# Mutating a nanobody against Sco4008

The target was the HTH-type transcriptional repressor Sco4008 C-terminal domain-containing protein from Actinomycetes.

Target sequence: MDAVEFDADDLPGWAVRMYDENLRHPELVRLVAWLRLERRPTGRLADPSGDEPKLAAIAAAQAAGRLRQGDPSDLLTLVIAMACAWSPTSSVYVATADEPAADHERRRALLRECVARAVAP

Starting nanobody, numbered sequentially: EVQLVESGGGVVQPGGSLRLSCAASGSTPNLPLMYWYRQAAGIERELIATITIKGNALYVDSVKGRFTISRDNSENTMYLQMNSLRAEDTGLYYCAARKGYFLADSKYWGQGTLVTVSS

This is the structural model for those sequences.
């Protein structure tokens, strides 16, 4: 419901928090995905007020050597895609809150590891 | 920036009705998502209804069948029709909105309008 606080110095943690938010609000995630697909959007979908601070923070971390080089928008896109891998928009497997805690922990651990490797300098 | 102003709160008897309004202004492109929240004294603010720009609505169980969310996109205004009001519906009612489609981003919030249902 509330914003998931962005942290360019903990992109793996941010991704895991998004995984958890998608579990809490599956109907809203589904509804927004339907809206997005019906509008046939192209290009940047996020509002600049939410997106620009994240891109600036990524660029700053890259300049400091804490994140891999590359287009900040491309990195952000891939992190969000990984965080949503089990969301209601998944083509493979939609996770639900009532699954065993061990299954959620397995997914969180893999998500954290994959994001960390993807963004490492 | 988006500015949200609620109105229509007041005092009603149990079983009564109220209609709340939320007017959006400022840089208000068609807002993809708008929300009604309520907050009773000493309790965390709770989501009660959501509406998309296409008019699709979601409700929490405690208000289904009694409350109806709607919006008029030409006026940038959202409404909450509250029927069969109960004492537990007493609280401060907030409007909220998102400018984009990313649910993890922050919402814009109104200041709230007070609804009192006297038992």

Every structure and binding outcome here is a prediction from a modeled interface, not a measurement.

## Leu58→His + Arg98→Tyr

This mutant was predicted to lower affinity sharply, so the starting design stayed the running best. In the binder, CDR2 Leu58 had rested against target Glu27 and Leu31, while CDR3 Arg98 hydrogen-bonded to the target's Met1 backbone. The mutant could not be placed reliably, leaving no new contacts to explain the drop.

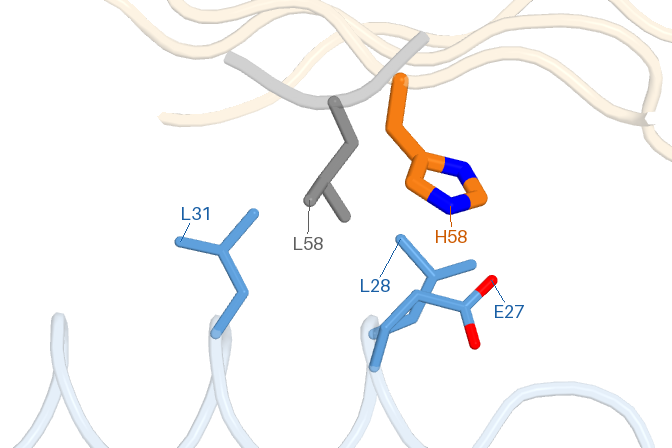
Leu58→His near target Glu27, Leu28 and Leu31, with the old side chain gray, the new one orange and target residues blue. Throughout, dashed lines are the polar contacts of just the one model drawn; the text follows the consensus of the predictions, so the two can differ.

## Arg98→Gln + Leu103→Ile

As I read the prediction, this pair was a gain for binding, and both mutations were carried forward. Gln98 gave up the bond to target Met1, so that bond appeared dispensable. In CDR3, Ile103 kept the hydrophobic contacts with target Leu28 and Val29 and traded target Val32 for Glu21. Its branching may fit this patch better, but neither mutation was tested alone.

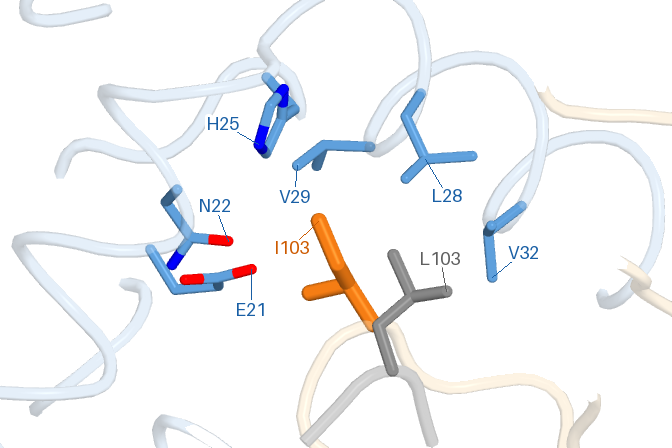
Leu103→Ile among target Glu21, Leu28, Val29 and Val32.

## Tyr101→Ala + Ser106→Asn

There was reason to expect weaker binding from this CDR3 pair, and it was dropped. Ala101 held on to target Arg36 but lost the tyrosine's packing against target Leu35 and Arg39. Position 106 only grazed the target either way, so I suspect the missing ring.

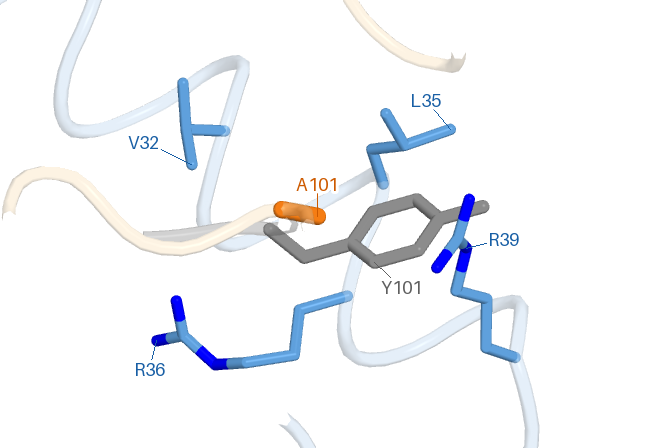
Tyr101→Ala beside target Leu35, Arg36 and Arg39.

## Phe102→Met

The binder was changed by Phe102→Met, and predicted binding suffered. The CDR3 phenylalanine had touched target Met18, Ile80 and Cys84, whereas methionine reached only Ile80. A flexible chain probably filled this hydrophobic site less well than a broad ring. Phe102 stayed.

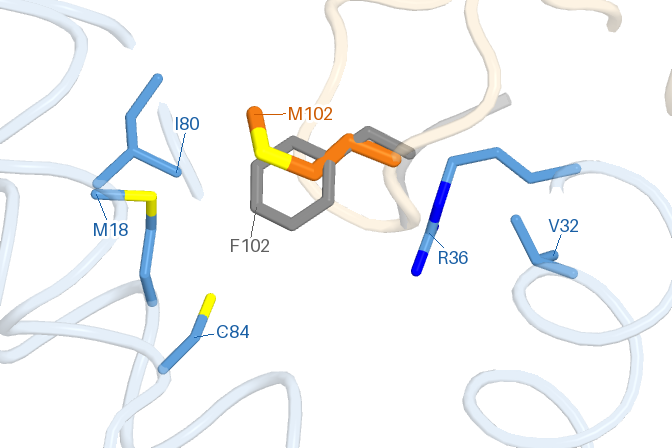
Phe102→Met near target Met18, Ile80 and Cys84.

## Ala104→Tyr

Carrying Ala104→Tyr, the nanobody was predicted to bind more strongly than the running best, and replaced it. This CDR3 tyrosine kept alanine's contacts with target Val4 and Met18, extended to Glu21 and Asn22, and hydrogen-bonded to both the backbone and side chain of Asn22. A ring with a polar tip seemed to suit this partly greasy, partly polar site. Contacts also shifted elsewhere: binder Tyr101 gained a backbone bond with target Leu45, while binder Lys54 lost its salt bridge to target Glu38.

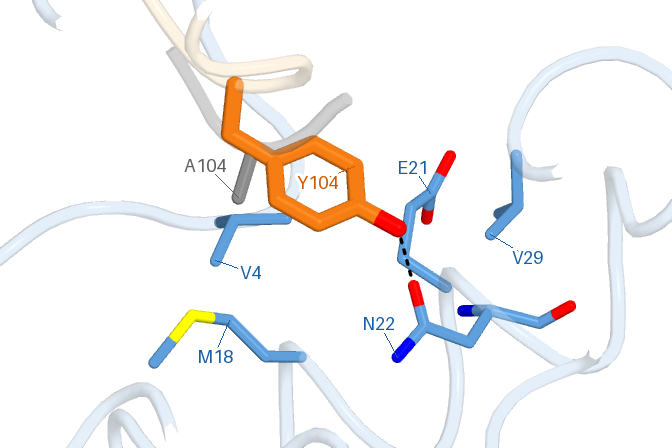
Ala104→Tyr among target Val4, Met18, Glu21 and Asn22.

## Tyr101→Asp + Tyr104→Phe

This mutant was computed to be affinity-lowering and was set aside. Asp101 formed a salt bridge with target Arg39 but lost the ring's packing against target Leu35, Arg36 and Pro41. Phe104 packed as tyrosine had, without the hydrogen bonds to target Asn22. Either loss could have outweighed the new charge pair.

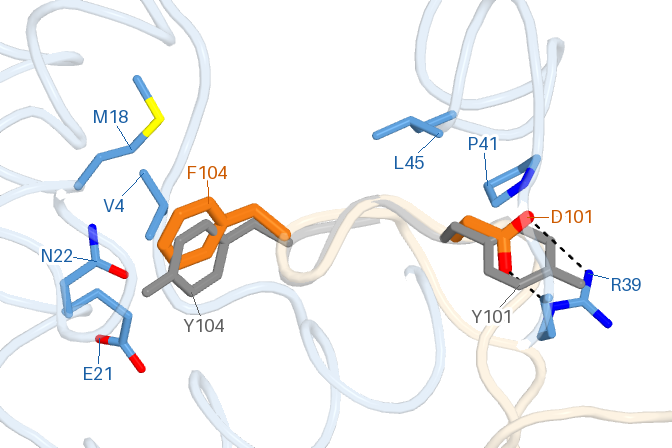
Tyr101→Asp + Tyr104→Phe with target Met18, Asn22, Arg39 and Leu45.

## Tyr101→Arg + Tyr104→His

The way I see it, this pair was a large loss for predicted binding, and it was discarded. The binder shifted its pose. Arg101 left the target's Arg36 and Arg39, perhaps through charge repulsion, and paired with target Asp51. His104 still hydrogen-bonded to target Asn22 but lost Val4 and Met18. With so much moving, I would not blame a single contact.

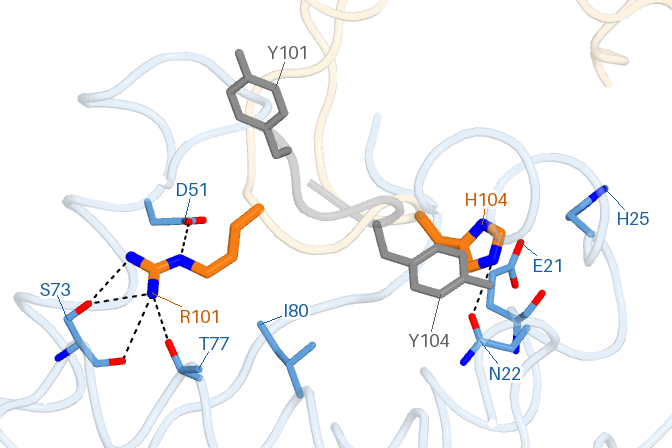
Tyr101→Arg + Tyr104→His near target Asn22, Asp51 and Ser73, with the old binder laid onto the new pose.

## Phe102→Ser + Tyr104→Phe

The modeling gave reason to expect weaker binding here, so neither mutation was kept. Phe102 had been lying against target Ala46 and Ile80, while the small, polar serine merely brushed target Val32 and Arg36. Phe104 picked up target Cys84 but lost Asn22 altogether. Both positions plausibly contributed.

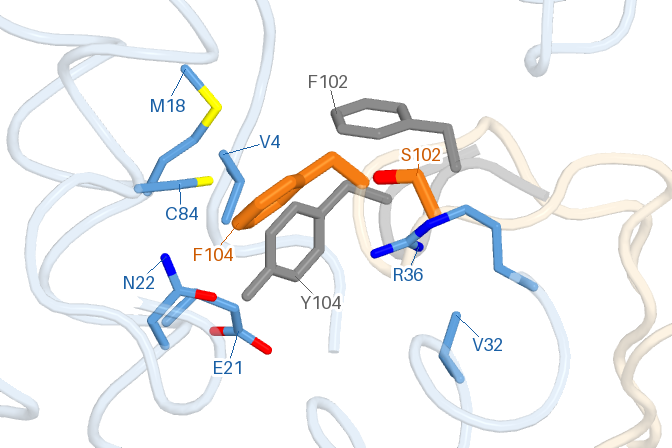
Phe102→Ser + Tyr104→Phe with target Met18, Asn22, Val32 and Arg36.

## Pro32→Val + Ser106→Tyr

With these two mutations came a predicted enhancement of binding, and the mutant became the running best. In CDR1, position 32 only skimmed target Leu35 before and after. Ser106 had hardly reached target Asp2, but Tyr106 settled against target Ser49 and Gly50, small residues that can let a ring approach the backbone. That is the likelier explanation, although removing the proline may also have mattered.

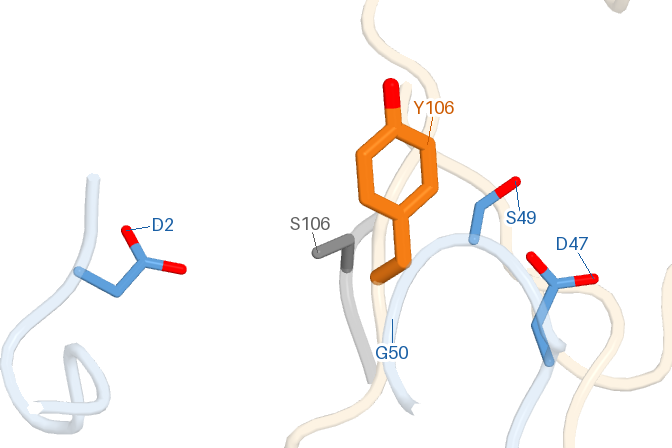
Ser106→Tyr near target Asp2, Asp47, Ser49 and Gly50.

## Thr50→Asn + Tyr104→Phe

Carrying this pair, the nanobody was expected to be a weaker binder than the running best, which stood. In CDR2, Thr50 had packed against target Leu28, which the more polar asparagine scarcely met. Phe104 again lacked the hydrogen bonds to target Asn22. The recurring pattern suggested that the hydroxyl mattered, though Tyr104→Phe always came with another mutation.

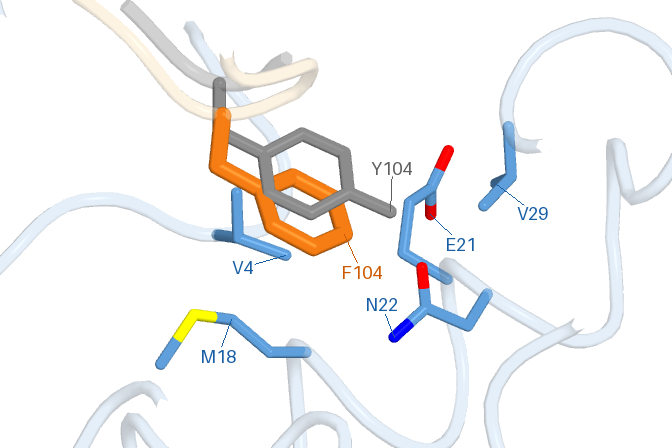
Tyr104→Phe among target Val4, Met18, Glu21 and Asn22.

## Thr52→Ser + Tyr104→Pro

This mutant was predicted to be strongly affinity-lowering and was dropped. Without threonine's methyl group, CDR2 Ser52 kept target Leu31 but lost Leu35. Pro104 retained only target Met18 from the tyrosine's partners, and it may also have strained the loop.

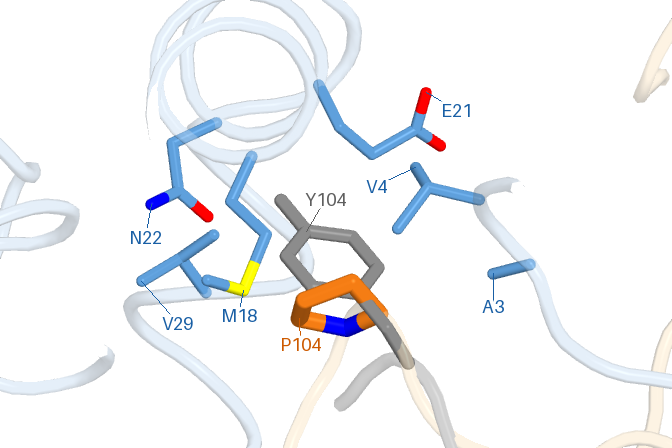
Tyr104→Pro near target Val4, Met18, Glu21 and Asn22.

## Leu33→Lys + Leu58→Thr

I read this pair as a heavy loss for modeled binding, and the running best was unchanged. CDR1 Leu33 had contacted target Val32, and binder Leu58 had covered target Glu27, Leu28 and Leu31. Charged or polar replacements would plausibly suit that largely hydrophobic surface poorly, but no dependable pose emerged to check the idea.

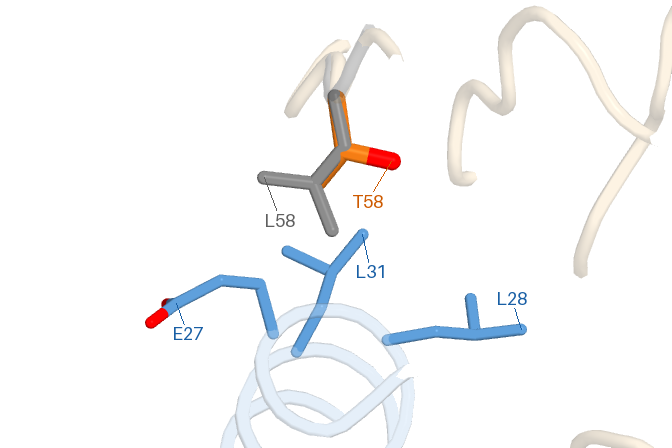
Leu58→Thr beside target Glu27, Leu28 and Leu31, with the mutant laid onto the earlier design's pose.

## Leu58→Val + Lys99→Asn

There was reason to expect about the same binding from this mutant, and it was not adopted. Val58 lost target Leu28 but kept Glu27 and Leu31, while CDR3 Asn99 touched target Asp47 as lysine had. A smaller hydrophobic residue at 58 and an uncharged one at 99 seemed tolerable, at least together.

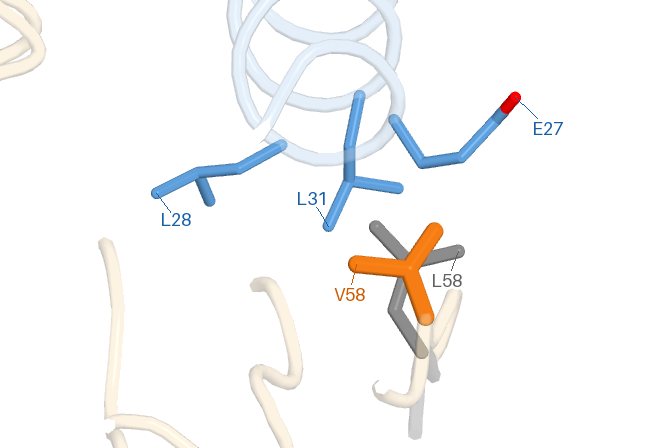
Leu58→Val beside target Glu27, Leu28 and Leu31.

## Ile103→Pro + Tyr104→Gly

The binder was changed at these neighboring positions, and what followed was a severe predicted impairment. Pro103 preserved the contacts with target Leu28, Val29 and Val32, but Gly104 made no lasting contact. Binder Phe102 and Asp105 also lost packing against target Ala46 and Asp47, respectively. The emptied tyrosine site and an altered backbone could both have hurt, and neither mutation was kept.

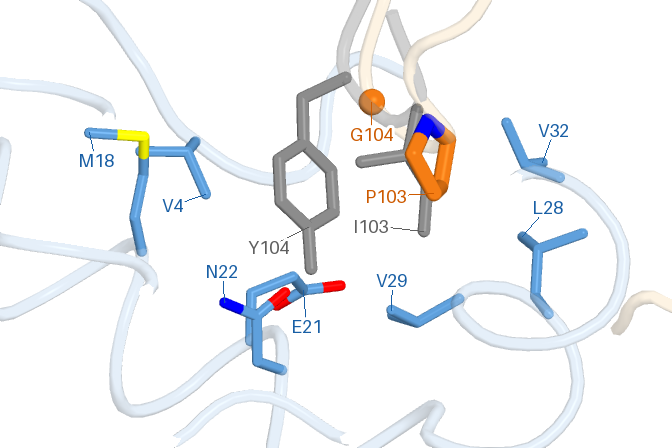
Ile103→Pro + Tyr104→Gly with target Met18, Asn22, Leu28 and Val29.

## Phe102→Pro

Carrying Phe102→Pro, the nanobody was modeled as a weaker binder, so phenylalanine stayed. Proline kept target Ala46 and gained Leu45 but no longer reached Ile80. Binder Tyr101 and Tyr104 also lost backbone-involving hydrogen bonds with target Arg36 and Asn22, respectively, suggesting that proline had disturbed its neighbors.

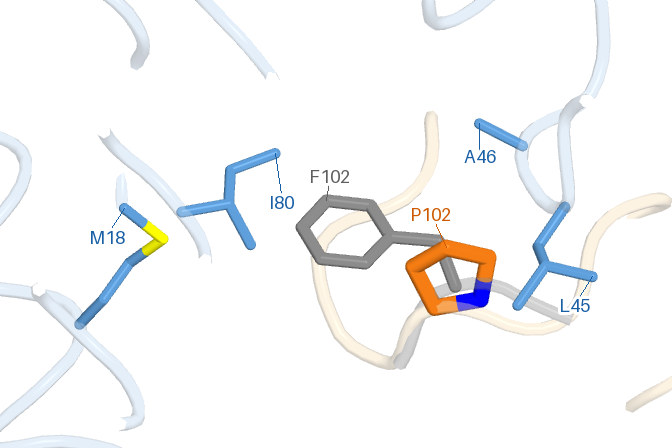
Phe102→Pro near target Leu45, Ala46 and Ile80.

## Lys54→Glu + Asp105→Pro

This mutant was computed to lower affinity greatly and was rejected. In CDR2, Lys54 had leaned on target Glu38 and Arg39, and glutamate instead formed a salt bridge with Arg39. In CDR3, Pro105 lost aspartate's packing against target Ala46 and Asp47 and its hydrogen bond to the Asp47 backbone, while binder Tyr106 lost target Ser49. I suspect the CDR3 disruption, but the pair cannot be separated.

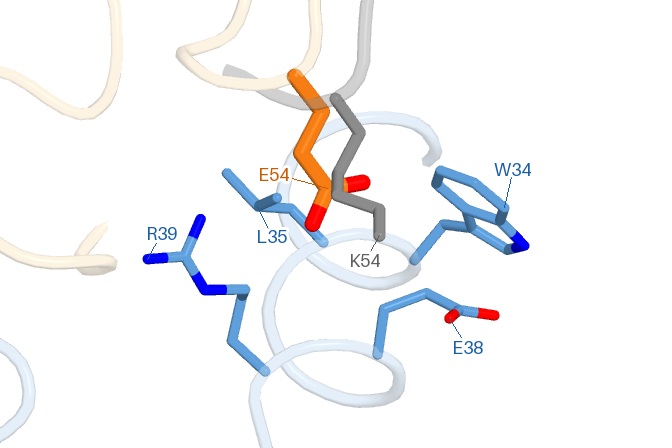
Lys54→Glu near target Trp34, Leu35, Glu38 and Arg39.

## The resulting design

The overall best carried Pro32→Val + Arg98→Gln + Leu103→Ile + Ala104→Tyr + Ser106→Tyr. It was predicted to bind far better than the start, with a confidently modeled interface.

Final sequence: EVQLVESGGGVVQPGGSLRLSCAASGSTPNLVLMYWYRQAAGIERELIATITIKGNALYVDSVKGRFTISRDNSENTMYLQMNSLRAEDTGLYYCAAQKGYFIYDYKYWGQGTLVTVSS

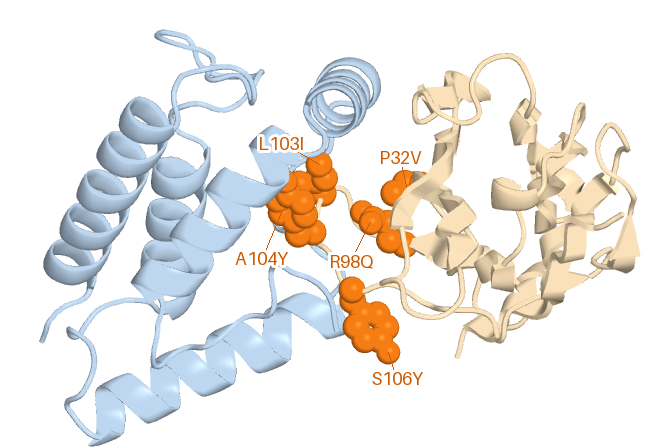
The final complex, with the target pale blue, the binder pale orange and side chains that differ from the start as orange spheres.

## What this target wants from a binder

The predictions favored an aromatic-rich CDR3. Single mutations gave the clearest evidence: tyrosine at 104, reaching from target Val4 and Met18 to Asn22, and phenylalanine at 102, against target Ile80. Paired mutations supported tyrosine at 101 along target Leu35, Arg36 and Arg39, an aliphatic residue at 103 against target Leu28 and Val29, and tyrosine at 106 over target Ser49 and Gly50.

Around that core, they favored keeping binder Asp105 beside target Ala46 and Asp47, and covering the target's hydrophobic stretch from Leu28 to Leu35 with binder Leu33, Thr50, Thr52 and leucine or valine at 58.

They argued against shrinking the CDR3 rings, placing proline at binder positions 102 to 105, and making the residues facing that hydrophobic stretch more polar. New salt bridges did not rescue predicted binding in any mutant that gave up packing and hydrogen bonds along the way.